# Substitutions in an antibody against an AAA family ATPase

The target is an AAA family ATPase from Alphaproteobacteria, possibly a single domain of it.

Target sequence: MSIADDPDARAGALAQIIGARAASSTRPFIVAIDGRSGVGKSTLAKRLAARLSGALIEGDDFFAGGVGVRADPPEILARDCIDWRRLADVLRDVIANRPARYRPFDWQAFDGSLSARATIIRPRPIIIVEGVYAARPELGDLVDHRVLLHLDEDERMRRLLDREGEISPWERQWHRAEDWYFANVAMPDHFDTVMGKLV

Starting antibody Fv, heavy and light chains each numbered sequentially: VH: QVQLQESGAEVMKPGASVKISCKATGYTFTHYYIEWMKQRPGGGLEYIGEIRPSSGVTYYNEKFKGKATFTADTSSNTAYMQLSSLTSEDSAVYYCARGYLYIDYWGQGTTLTVSS VL: DIELTQSPATLSVTPGDSVSLSCRASQSIDNALHWYQQKSHEPPRLLIKYASKLESGIPSRFSGSGSGTDFTLSINSVETEDFGMYFCGQTVTIKVTFGGGTKLEIK

Co-folded model of the target and the binder:
Amino acid sequence: MSIADDPDARAGALAQIIGARAASSTRPFIVAIDGRSGVGKSTLAKRLAARLSGALIEGDDFFAGGVGVRADPPEILARDCIDWRRLADVLRDVIANRPARYRPFDWQAFDGSLSARATIIRPRPIIIVEGVYAARPELGDLVDHRVLLHLDEDERMRRLLDREGEISPWERQWHRAEDWYFANVAMPDHFDTVMGKLV
Amino acid sequence: QVQLQESGAEVMKPGASVKISCKATGYTFTHYYIEWMKQRPGGGLEYIGEIRPSSGVTYYNEKFKGKATFTADTSSNTAYMQLSSLTSEDSAVYYCARGYLYIDYWGQGTTLTVSS
Amino acid sequence: DIELTQSPATLSVTPGDSVSLSCRASQSIDNALHWYQQKSHEPPRLLIKYASKLESGIPSRFSGSGSGTDFTLSINSVETEDFGMYFCGQTVTIKVTFGGGTKLEIK
């Protein structure tokens, strides 16, 4: 297994880069880990947070795409999938060294509702946001370091099927939105670090 | 010093709408939520909801969805609550307050009387 | 919804007495319980945040304790300006809920 395929080696390499950049920062350092569904963003983010004693924000907590199949084109689906304005408020609060609160999307209920209980994120010197669209341009200067994580397409699809079983029409619309986003917005030169094999 | 100044008392007829203002001074308006509460005579406090002025994000207690609407104007540091389709059940004192993880400073209250 | 039950509904005391007011939550709210004082024709005033943290400018005769579901506000040696209504409120959920209040009155 190459170092590029080893999640632990990836986390170690990234932690060294991030640690060096964060050392000169006078405020919480925000890292966004972006990439397609199934590429291992959550695993990388958790390992990175553990190594750096950072806080983790899961991008899917801000899901706002709805629970039904939509008629919208992929670029509109990509725009609407994540409530980035709520995420931006959270990031501004932690950058100001304030605890932030928000309501995650309730994936268990899966009826469009947000959790009744507030989630509180306390500031840490390093804050990691992971998710599809986590490095989106609308977050601007709130994000200090943008990471693109890539995985071979066949392996990515295998992981998705293992995790979710089948790819439903609801899930396919979001995969089409991802296709559009990574082809038109989140190209490799938008990122400070690109990890994994590009095919 | 933090201060929230609400608009004055209102006497309204059933079916009308009213807009209560809440002007904030003494702090950075966009760093906090504006919380809205209702208190009927002799009654306890009831939470209506909140707005984050920086993003316009709102939360409404289900009981008040369709009844209350929040807006905020960051250029004047003023939040607003509109109450629509007024009935006698809407007669109460209405408070705006500053909140973040808890509610800390309250406006003086706006008394609303809805009489037929 | 999280229900807050305050007891007693009314507490009659003489200035100089020490008193305790109870707030019980229908489910755990960790320490996200806050205490407010409301005097006649005035808005509420924050006394205690997060169960036990005294708000700046509040006299040290006020104190709070508890976590989970059972919370207590204590006033050591009640003064005449302390008479009025006392409310607890919780913020573990975005929907804030308040207790029905305890009236502290002169005996």
């Amino acid at each position: 297994m190459s170092i590029a395929d080893d999640p632990d080696a990836r986390a170690g390499a990234l932690a060294q880069i991030i640690g060096a950049r964060a050392a000169s920062s006078t405020r919480p350092f925000i890292v966004a880990i972006d990439g397609r569904s199934g590429v291992g963003k959550s695993t990388l983010a958790k390992r990175l947070a553990a190594r750096l004693s950072g806080a983790l924000i899961e991008g899917d907590d801000f899901f706002a795409g709805g629970v039904g199949v939509r008629a919208d084109p992929p670029e509109i689906l990509a725009r609407d999938c994540i409530d980035w304005r709520r995420l931006a408020d959270v990031l501004r609060d932690v950058i100001a060294n304030r605890p932030a609160r928000y309501r995650p999307f309730d994936w268990q209920a899966f009826d469009g509702s947000l959790s009744a209980r507030a989630t509180i994120i306390r500031p840490r010197p390093i804050i990691i946001v992971e998710g599809v669209y986590a490095a989106r341009p609308e977050l601007g200067d709130l994000v200090d370091h943008r990471v693109l994580l890539h995985l071979d397409e066949d392996e990515r699809m295998r992981r998705l099927l293992d995790r979710e079983g089948e790819i439903s029409p609801w899930e396919r619309q979001w995969h089409r939105a991802e296709d559009w986003y990574f082809a038109n917005v989140a190209m490799p030169d938008h990122f400070d670090t690109v990890m994994g094999k590009l095919v | 010093q933090v201060q929230l100044q609400e608009s004055g008392a209102e006497v309204m007829k059933p079916g009308a709408s009213v807009k209560i203002s809440c002007k904030a001074t003494g702090y950075t308006f966009t760093h906090y939520y504006i919380e809205w509460m209702k208190q009927r005579p002799g009654g306890g406090l009831e939470y209506i909801g909140e707005i984050r002025p920086s993003s316009g994000v709102t939360y409404y207690n289900e009981k008040f969805k369709g009844k209350a609407t929040f807006t905020a104007d960051t250029s004047s540091n003023t939040a607003y609550m509109q109450l629509s389709s007024l009935t006698s059940e809407d007669s109460a004192v209405y408070y705006c307050a500053r909140g973040y993880l808890y509610i800390d400073y309250w406006g003086q209250g706006t008394t609303l009387t809805v009489s037929s | 919804d999280i229900e807050l039950t305050q007891s007693p509904a009314t507490l009659s005391v003489t200035p100089g007495d020490s008193v305790s007011l109870s707030c019980r939550a229908s489910q755990s709210i960790d320490n996200a319980l806050h205490w407010y004082q409301q005097k006649s024709h005035e808005p509420p005033r924050l006394l205690i945040k997060y169960a036990s943290k005294l708000e700046s400018g509040i006299p040290s005769r006020f104190s709070g304790s508890g976590s989970g579901t059972d919370f207590t506000l204590s006033i050591n040696s009640v003064e005449t300006e302390d008479f009025g209504m006392y409310f607890c409120g919780q913020t573990v959920t975005i929907k804030v809920t308040f207790g029905g209040g305890t009236k502290l009155e002169i005996k």

Every structure and binding outcome here comes from computation, and none has been measured.

## Trial 1: light Thr93Lys

With light Thr93Lys, predicted binding to the target gets worse. In the parent, here the starting design, this threonine in CDR-L3 rests against the target's Ala116 and Arg117. Lysine brings a long, positively charged side chain to a spot beside an arginine, so repulsion is a plausible cause. The variant cannot be placed reliably on the target, however, so its contacts are unknown. The parent is kept.

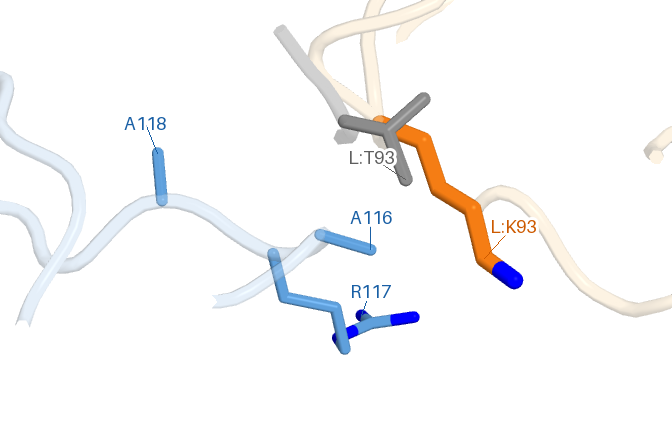
Light Thr93Lys beside target Ala116, Arg117 and Ala118, with the old side chain in gray, the new one in orange and target residues in blue. Throughout, dashed lines are the polar contacts of just the one model drawn; the text counts only contacts that most of the models share.

## Trial 2: heavy Ser54Asn

Heavy Ser54Asn is predicted to impair binding. The serine, in CDR-H2, hydrogen-bonds to Asp89 on a target helix. Asparagine can also donate hydrogen bonds, but its amide is bulkier and reaches farther than a serine hydroxyl. No dependable model of the complex emerges, and one reading is that the site has room only for a short donor. The serine stays.

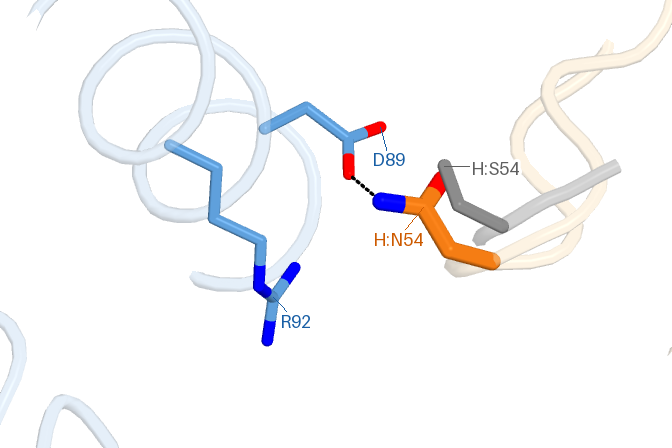
Heavy Ser54Asn near target Asp89 and Arg92.

## Trial 3: heavy His31Gly

Owing to heavy His31Gly, the modelled complex strengthens greatly. Position 31, in CDR-H1, hydrogen-bonds through its backbone to Arg98 in a target loop, and that bond survives removal of the side chain. Elsewhere, light Ile94 loses a backbone hydrogen bond to the target's Ala116.

These contacts do not explain the gain. Perhaps the histidine ring hinders the approach to the target while the backbone does the useful work. The variant with heavy Gly31 becomes the parent.

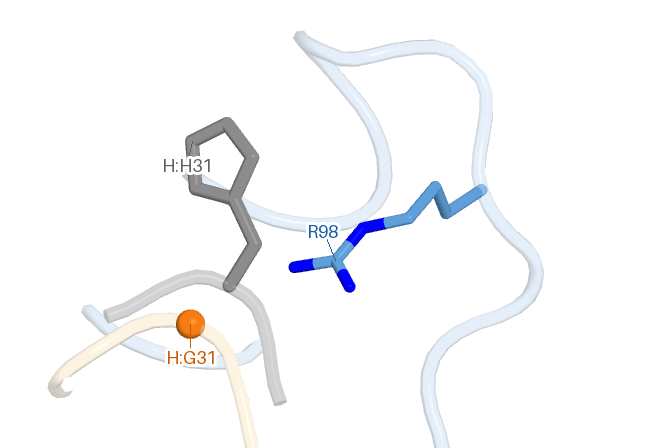
Heavy His31Gly beside target Arg98.

## Trial 4: heavy Tyr33Phe

When heavy Tyr33Phe is introduced into the parent, predicted binding declines. This CDR-H1 tyrosine lies against Arg101, on a target strand, and hydrogen-bonds to that residue's backbone. Phenylalanine keeps the packing but loses the bond. Since the two side chains differ only by a hydroxyl, the comparison suggests that this group contributes something the ring alone cannot. The tyrosine is retained.

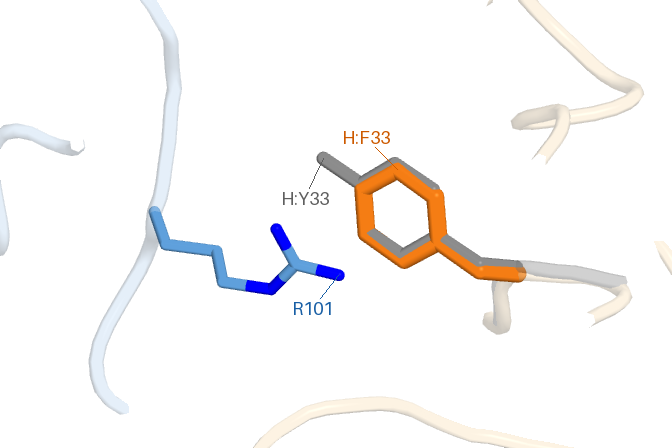
Heavy Tyr33Phe beside target Arg101.

## Trial 5: light Ile94Glu

The light Ile94Glu variant is predicted to have much lower affinity. In the parent, this CDR-L3 isoleucine nestles against the target's Arg101, Arg103 and Ala118. An acid might seem a natural partner for two arginines, yet the variant has no convincing binding arrangement.

Arginine has a hydrocarbon stretch as well as a charged tip. Isoleucine may be using that nonpolar surface, together with the alanine, in a spot where a carboxylate would be costly to bury. The parent is unchanged.

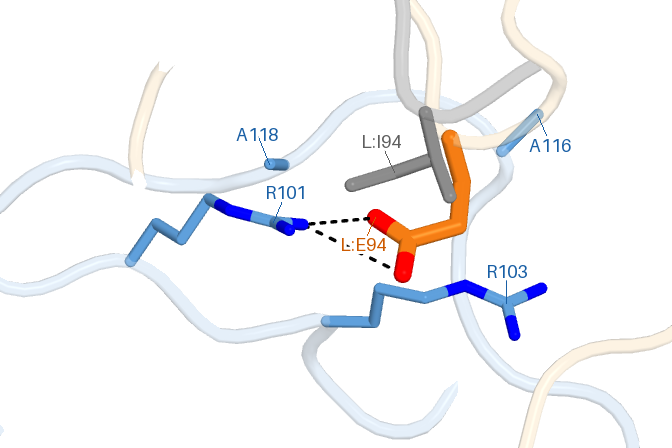
Light Ile94Glu among target Arg101, Arg103, Ala116 and Ala118.

## Trial 6: heavy Tyr100Gly

Heavy Tyr100Gly weakens predicted binding. This CDR-H3 tyrosine lies across the target's Asp93, Arg98 and Pro99, and hydrogen-bonds to Asp93 and to the backbone of Pro99. Glycine keeps only the position's backbone hydrogen bond to target Arg101.

The surrounding interface also shifts. Heavy Leu101 gains contact with target Ile120, and light Gln27 and Ser28 form hydrogen bonds to target Arg117, while heavy Ser55 no longer rests against target Arg86. The additions apparently cannot replace a side chain that links a helix to a loop on the target. The substitution is dropped.

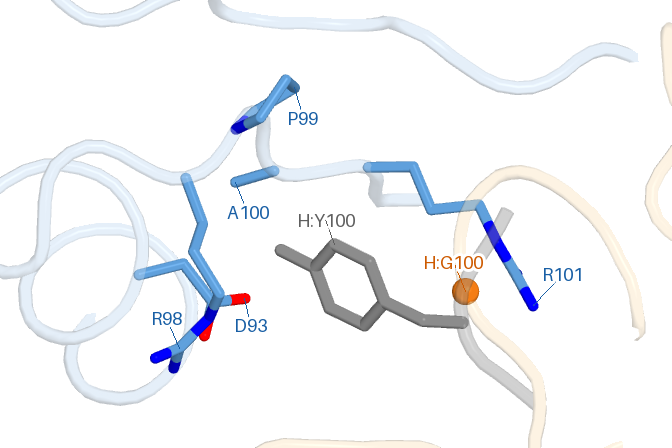
Heavy Tyr100Gly with target Asp93, Arg98, Pro99, Ala100 and Arg101.

## Trial 7: heavy Ser55Thr

With heavy Ser55Thr, predicted binding gets much worse. The CDR-H2 serine sits against Arg85 and Arg86 on a target helix and hydrogen-bonds to target Asp89. Threonine still has a hydroxyl, but it only grazes Asp89.

The losses spread: heavy Ser54 gives up its hydrogen bond to Asp89, heavy Arg52 its packing against that residue, and heavy Tyr33 its bond to the backbone of target Arg101. Light Ser28 and Val92 gain contacts around target Arg117 and Ala118. The extra methyl group probably disturbs a close fit against the helix and shifts the whole antibody. The parent keeps its serine.

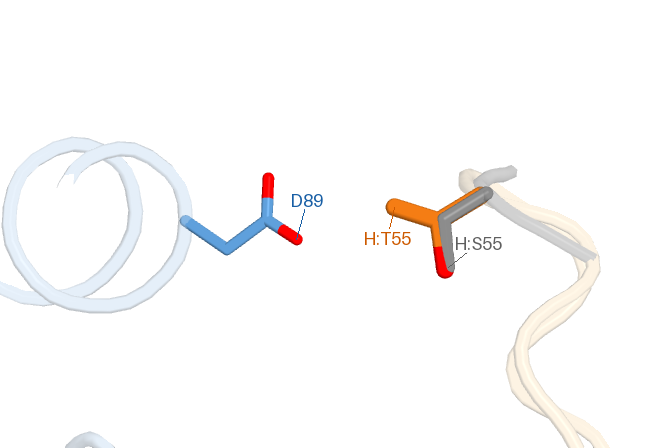
Heavy Ser55Thr near target Asp89, with the old binder laid onto the new pose.

## Trial 8: heavy Ser54Lys

Heavy Ser54Lys is predicted to impair binding severely. In principle, lysine could replace the serine's hydrogen bond to target Asp89 with a salt bridge, but the complex cannot be modelled with any assurance. A long side chain may overshoot a partner that serine already reaches, and the target's nearby Arg92 could repel its charge. As with asparagine, excess size is a likely problem. The substitution is not carried forward.

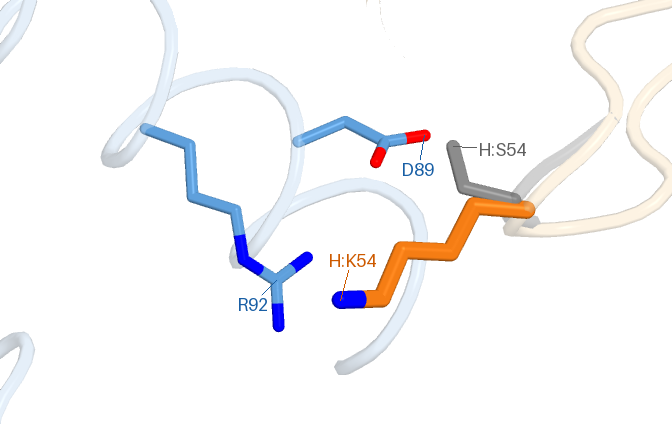
Heavy Ser54Lys near target Asp89 and Arg92, with the variant laid onto the earlier design's pose.

## Trial 9: heavy Ser54Asn

Owing to heavy Ser54Asn, now made in the parent carrying heavy Gly31, the modelled complex weakens sharply. The parent's serine hydrogen-bonds to target Asp89, while the variant again has no trustworthy placement. Asparagine has now fared poorly in two backgrounds. Because it is neutral, charge repulsion cannot be the whole story at this position, and limited room fits both it and lysine. Serine remains.

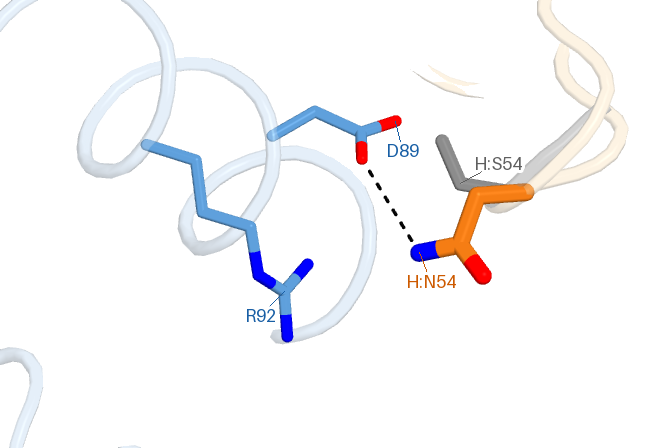
Heavy Ser54Asn shown with target Asp89 and Arg92.

## Trial 10: heavy Tyr33Lys

When heavy Tyr33Lys is introduced, predicted binding declines steeply. The substitution removes both the ring that lies against target Arg101 and the hydroxyl that bonds to its backbone, and puts a positive charge near that arginine. The new contacts are too uncertain to describe. The penalty exceeds that for phenylalanine, which is consistent with the ring and the hydroxyl each contributing, although the added charge may also matter. The parent stands.

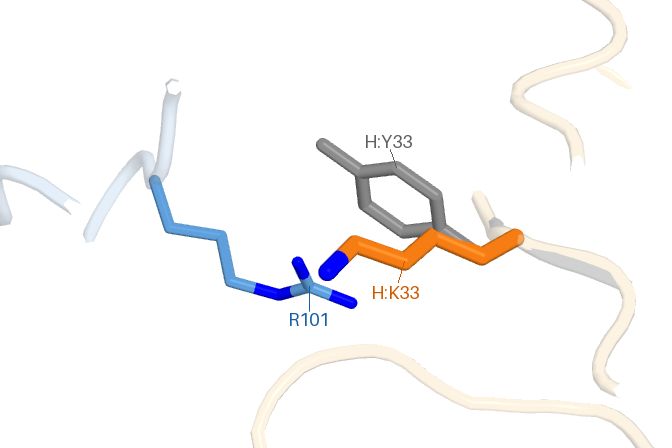
Heavy Tyr33Lys beside target Arg101, with the variant laid onto the earlier design's pose.

## Trial 11: heavy Gly31Ser

The heavy Gly31Ser variant is predicted to have higher affinity. Serine keeps the backbone hydrogen bond to target Arg98 and shows no new contact of its own. Meanwhile, heavy Arg52 is no longer close to Arg98, which may ease repulsion between their positive charges.

Both glycine and serine fare better than histidine, so a small residue seems to suit the position. Serine might also steady the loop, since its backbone is less flexible than glycine's. The variant with heavy Ser31 becomes the parent.

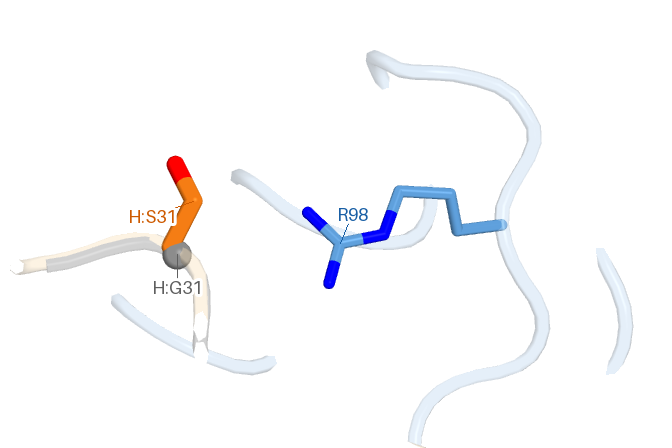
Heavy Gly31Ser beside target Arg98.

## Trial 12: heavy Tyr100Arg

Heavy Tyr100Arg greatly weakens predicted binding. Arginine forms a salt bridge with target Asp93, still touches target Arg98 and keeps the backbone bond to target Arg101. However, it brings a like charge close to Arg98 and loses the tyrosine's packing and hydrogen bond with target Pro99.

Heavy Ser31 and Thr58 also lose their backbone bonds to target Arg98 and Arg103, respectively, and heavy Ser55 loses contact with target Arg86. New contacts with target Arg117 and Ile120 do not make up the difference. Together with the glycine result, this suggests that the mixed-charge site favors a neutral ring with a polar tip. The tyrosine stays.

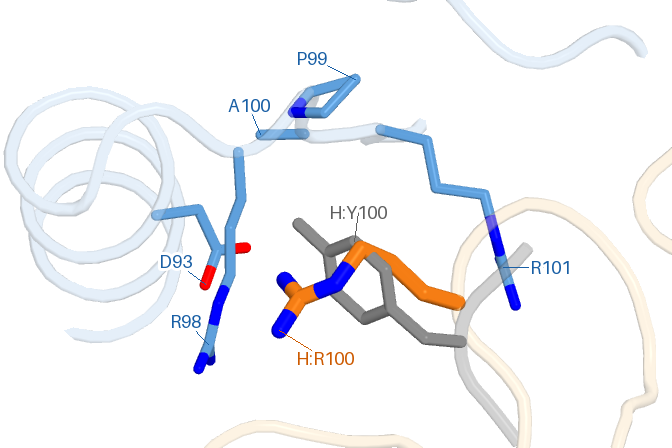
Heavy Tyr100Arg with target Asp93, Arg98, Pro99, Ala100 and Arg101.

## Trial 13: heavy Tyr32Trp

With heavy Tyr32Trp, predicted binding gets far worse. Both the old and the new side chain at this CDR-H1 position only brush target Arg98, so the contacts leave the result unexplained. The larger ring might disturb the loop that presents heavy Ser31 and Tyr33, but that is conjecture. The parent is kept.

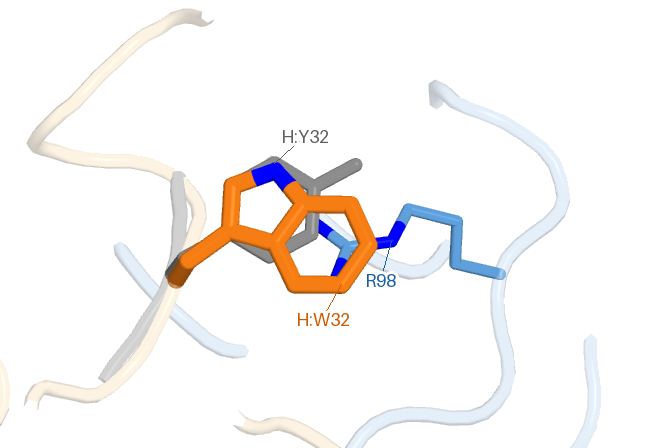
Heavy Tyr32Trp near target Arg98.

## Trial 14: heavy Glu50Phe

Heavy Glu50Phe is predicted to be a major impairment. This CDR-H2 glutamate forms a salt bridge with target Arg101, as does heavy Glu35. Phenylalanine removes one of those two charge partners and substitutes a bulky ring, and no credible bound structure results. Aromatic rings can pair well with arginine, but this position probably needs the carboxylate. The glutamate is retained.

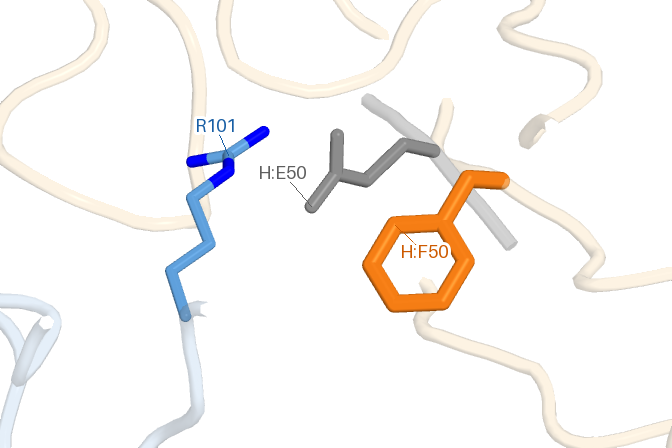
Heavy Glu50Phe beside target Arg101.

## Trial 15: heavy Leu101Lys

Owing to heavy Leu101Lys, the modelled complex weakens greatly. The CDR-H3 leucine presses against the target's Pro99 and Arg101, while the lysine variant's position on the target is unresolved. Replacing a branched hydrocarbon with a charged chain likely spoils that packing and repels the arginine. The substitution is set aside.

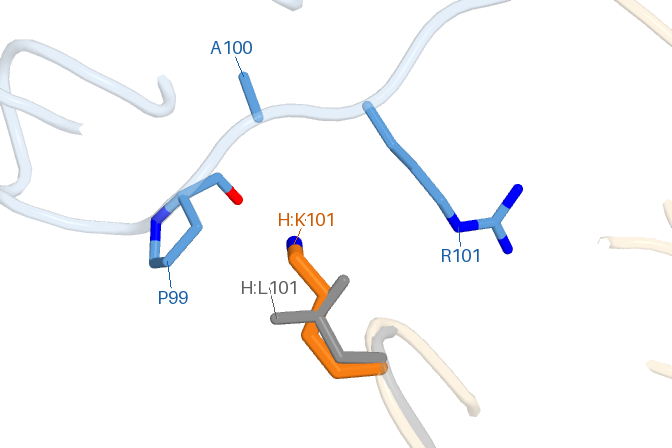
Heavy Leu101Lys with target Pro99, Ala100 and Arg101, with the variant laid onto the earlier design's pose.

## The best design and what the target favors

The best design comes from trial 11 and differs from the start only by heavy His31Ser, reached by way of glycine. It is predicted to bind far better than the starting antibody, and confidence in its modelled interface is moderate.

Final sequences: VH: QVQLQESGAEVMKPGASVKISCKATGYTFTSYYIEWMKQRPGGGLEYIGEIRPSSGVTYYNEKFKGKATFTADTSSNTAYMQLSSLTSEDSAVYYCARGYLYIDYWGQGTTLTVSS VL: DIELTQSPATLSVTPGDSVSLSCRASQSIDNALHWYQQKSHEPPRLLIKYASKLESGIPSRFSGSGSGTDFTLSINSVETEDFGMYFCGQTVTIKVTFGGGTKLEIK

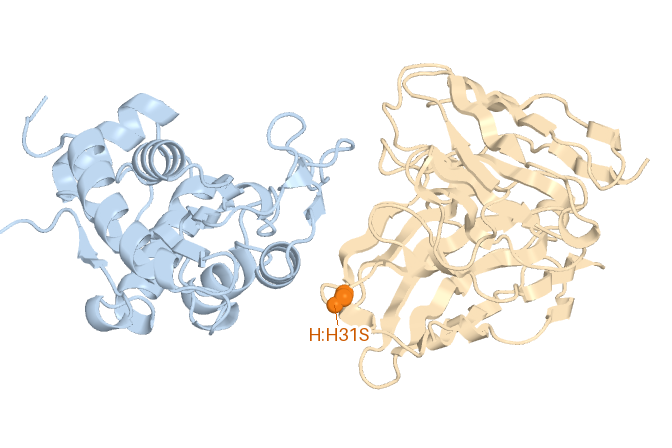
The whole final complex, with the target in pale blue, the binder in pale orange and the side chain that differs from the start as orange spheres.

The predictions favor surrounding target Arg101 with complementary chemistry. Heavy Glu50 and the untested Glu35 supply negative charge, heavy Tyr33 supplies a ring and a hydroxyl, and heavy Leu101 and light Ile94 supply nonpolar packing.

At target Asp89, they favor small hydroxyl side chains at heavy 54 and 55, where even modest added bulk fares poorly. Beside these, heavy Arg52, also untested, pairs with target Asp93. Heavy 100 is best served by a tyrosine spanning target Asp93, Arg98 and Pro99, and heavy 31 by a small residue, preferably serine, whose backbone bonds to Arg98.

The predictions disfavor a larger ring at heavy 32, an acid at light 94 and added positive charge near the target's arginines. Every lysine or arginine substitution tried lowers predicted binding, even one that makes a salt bridge.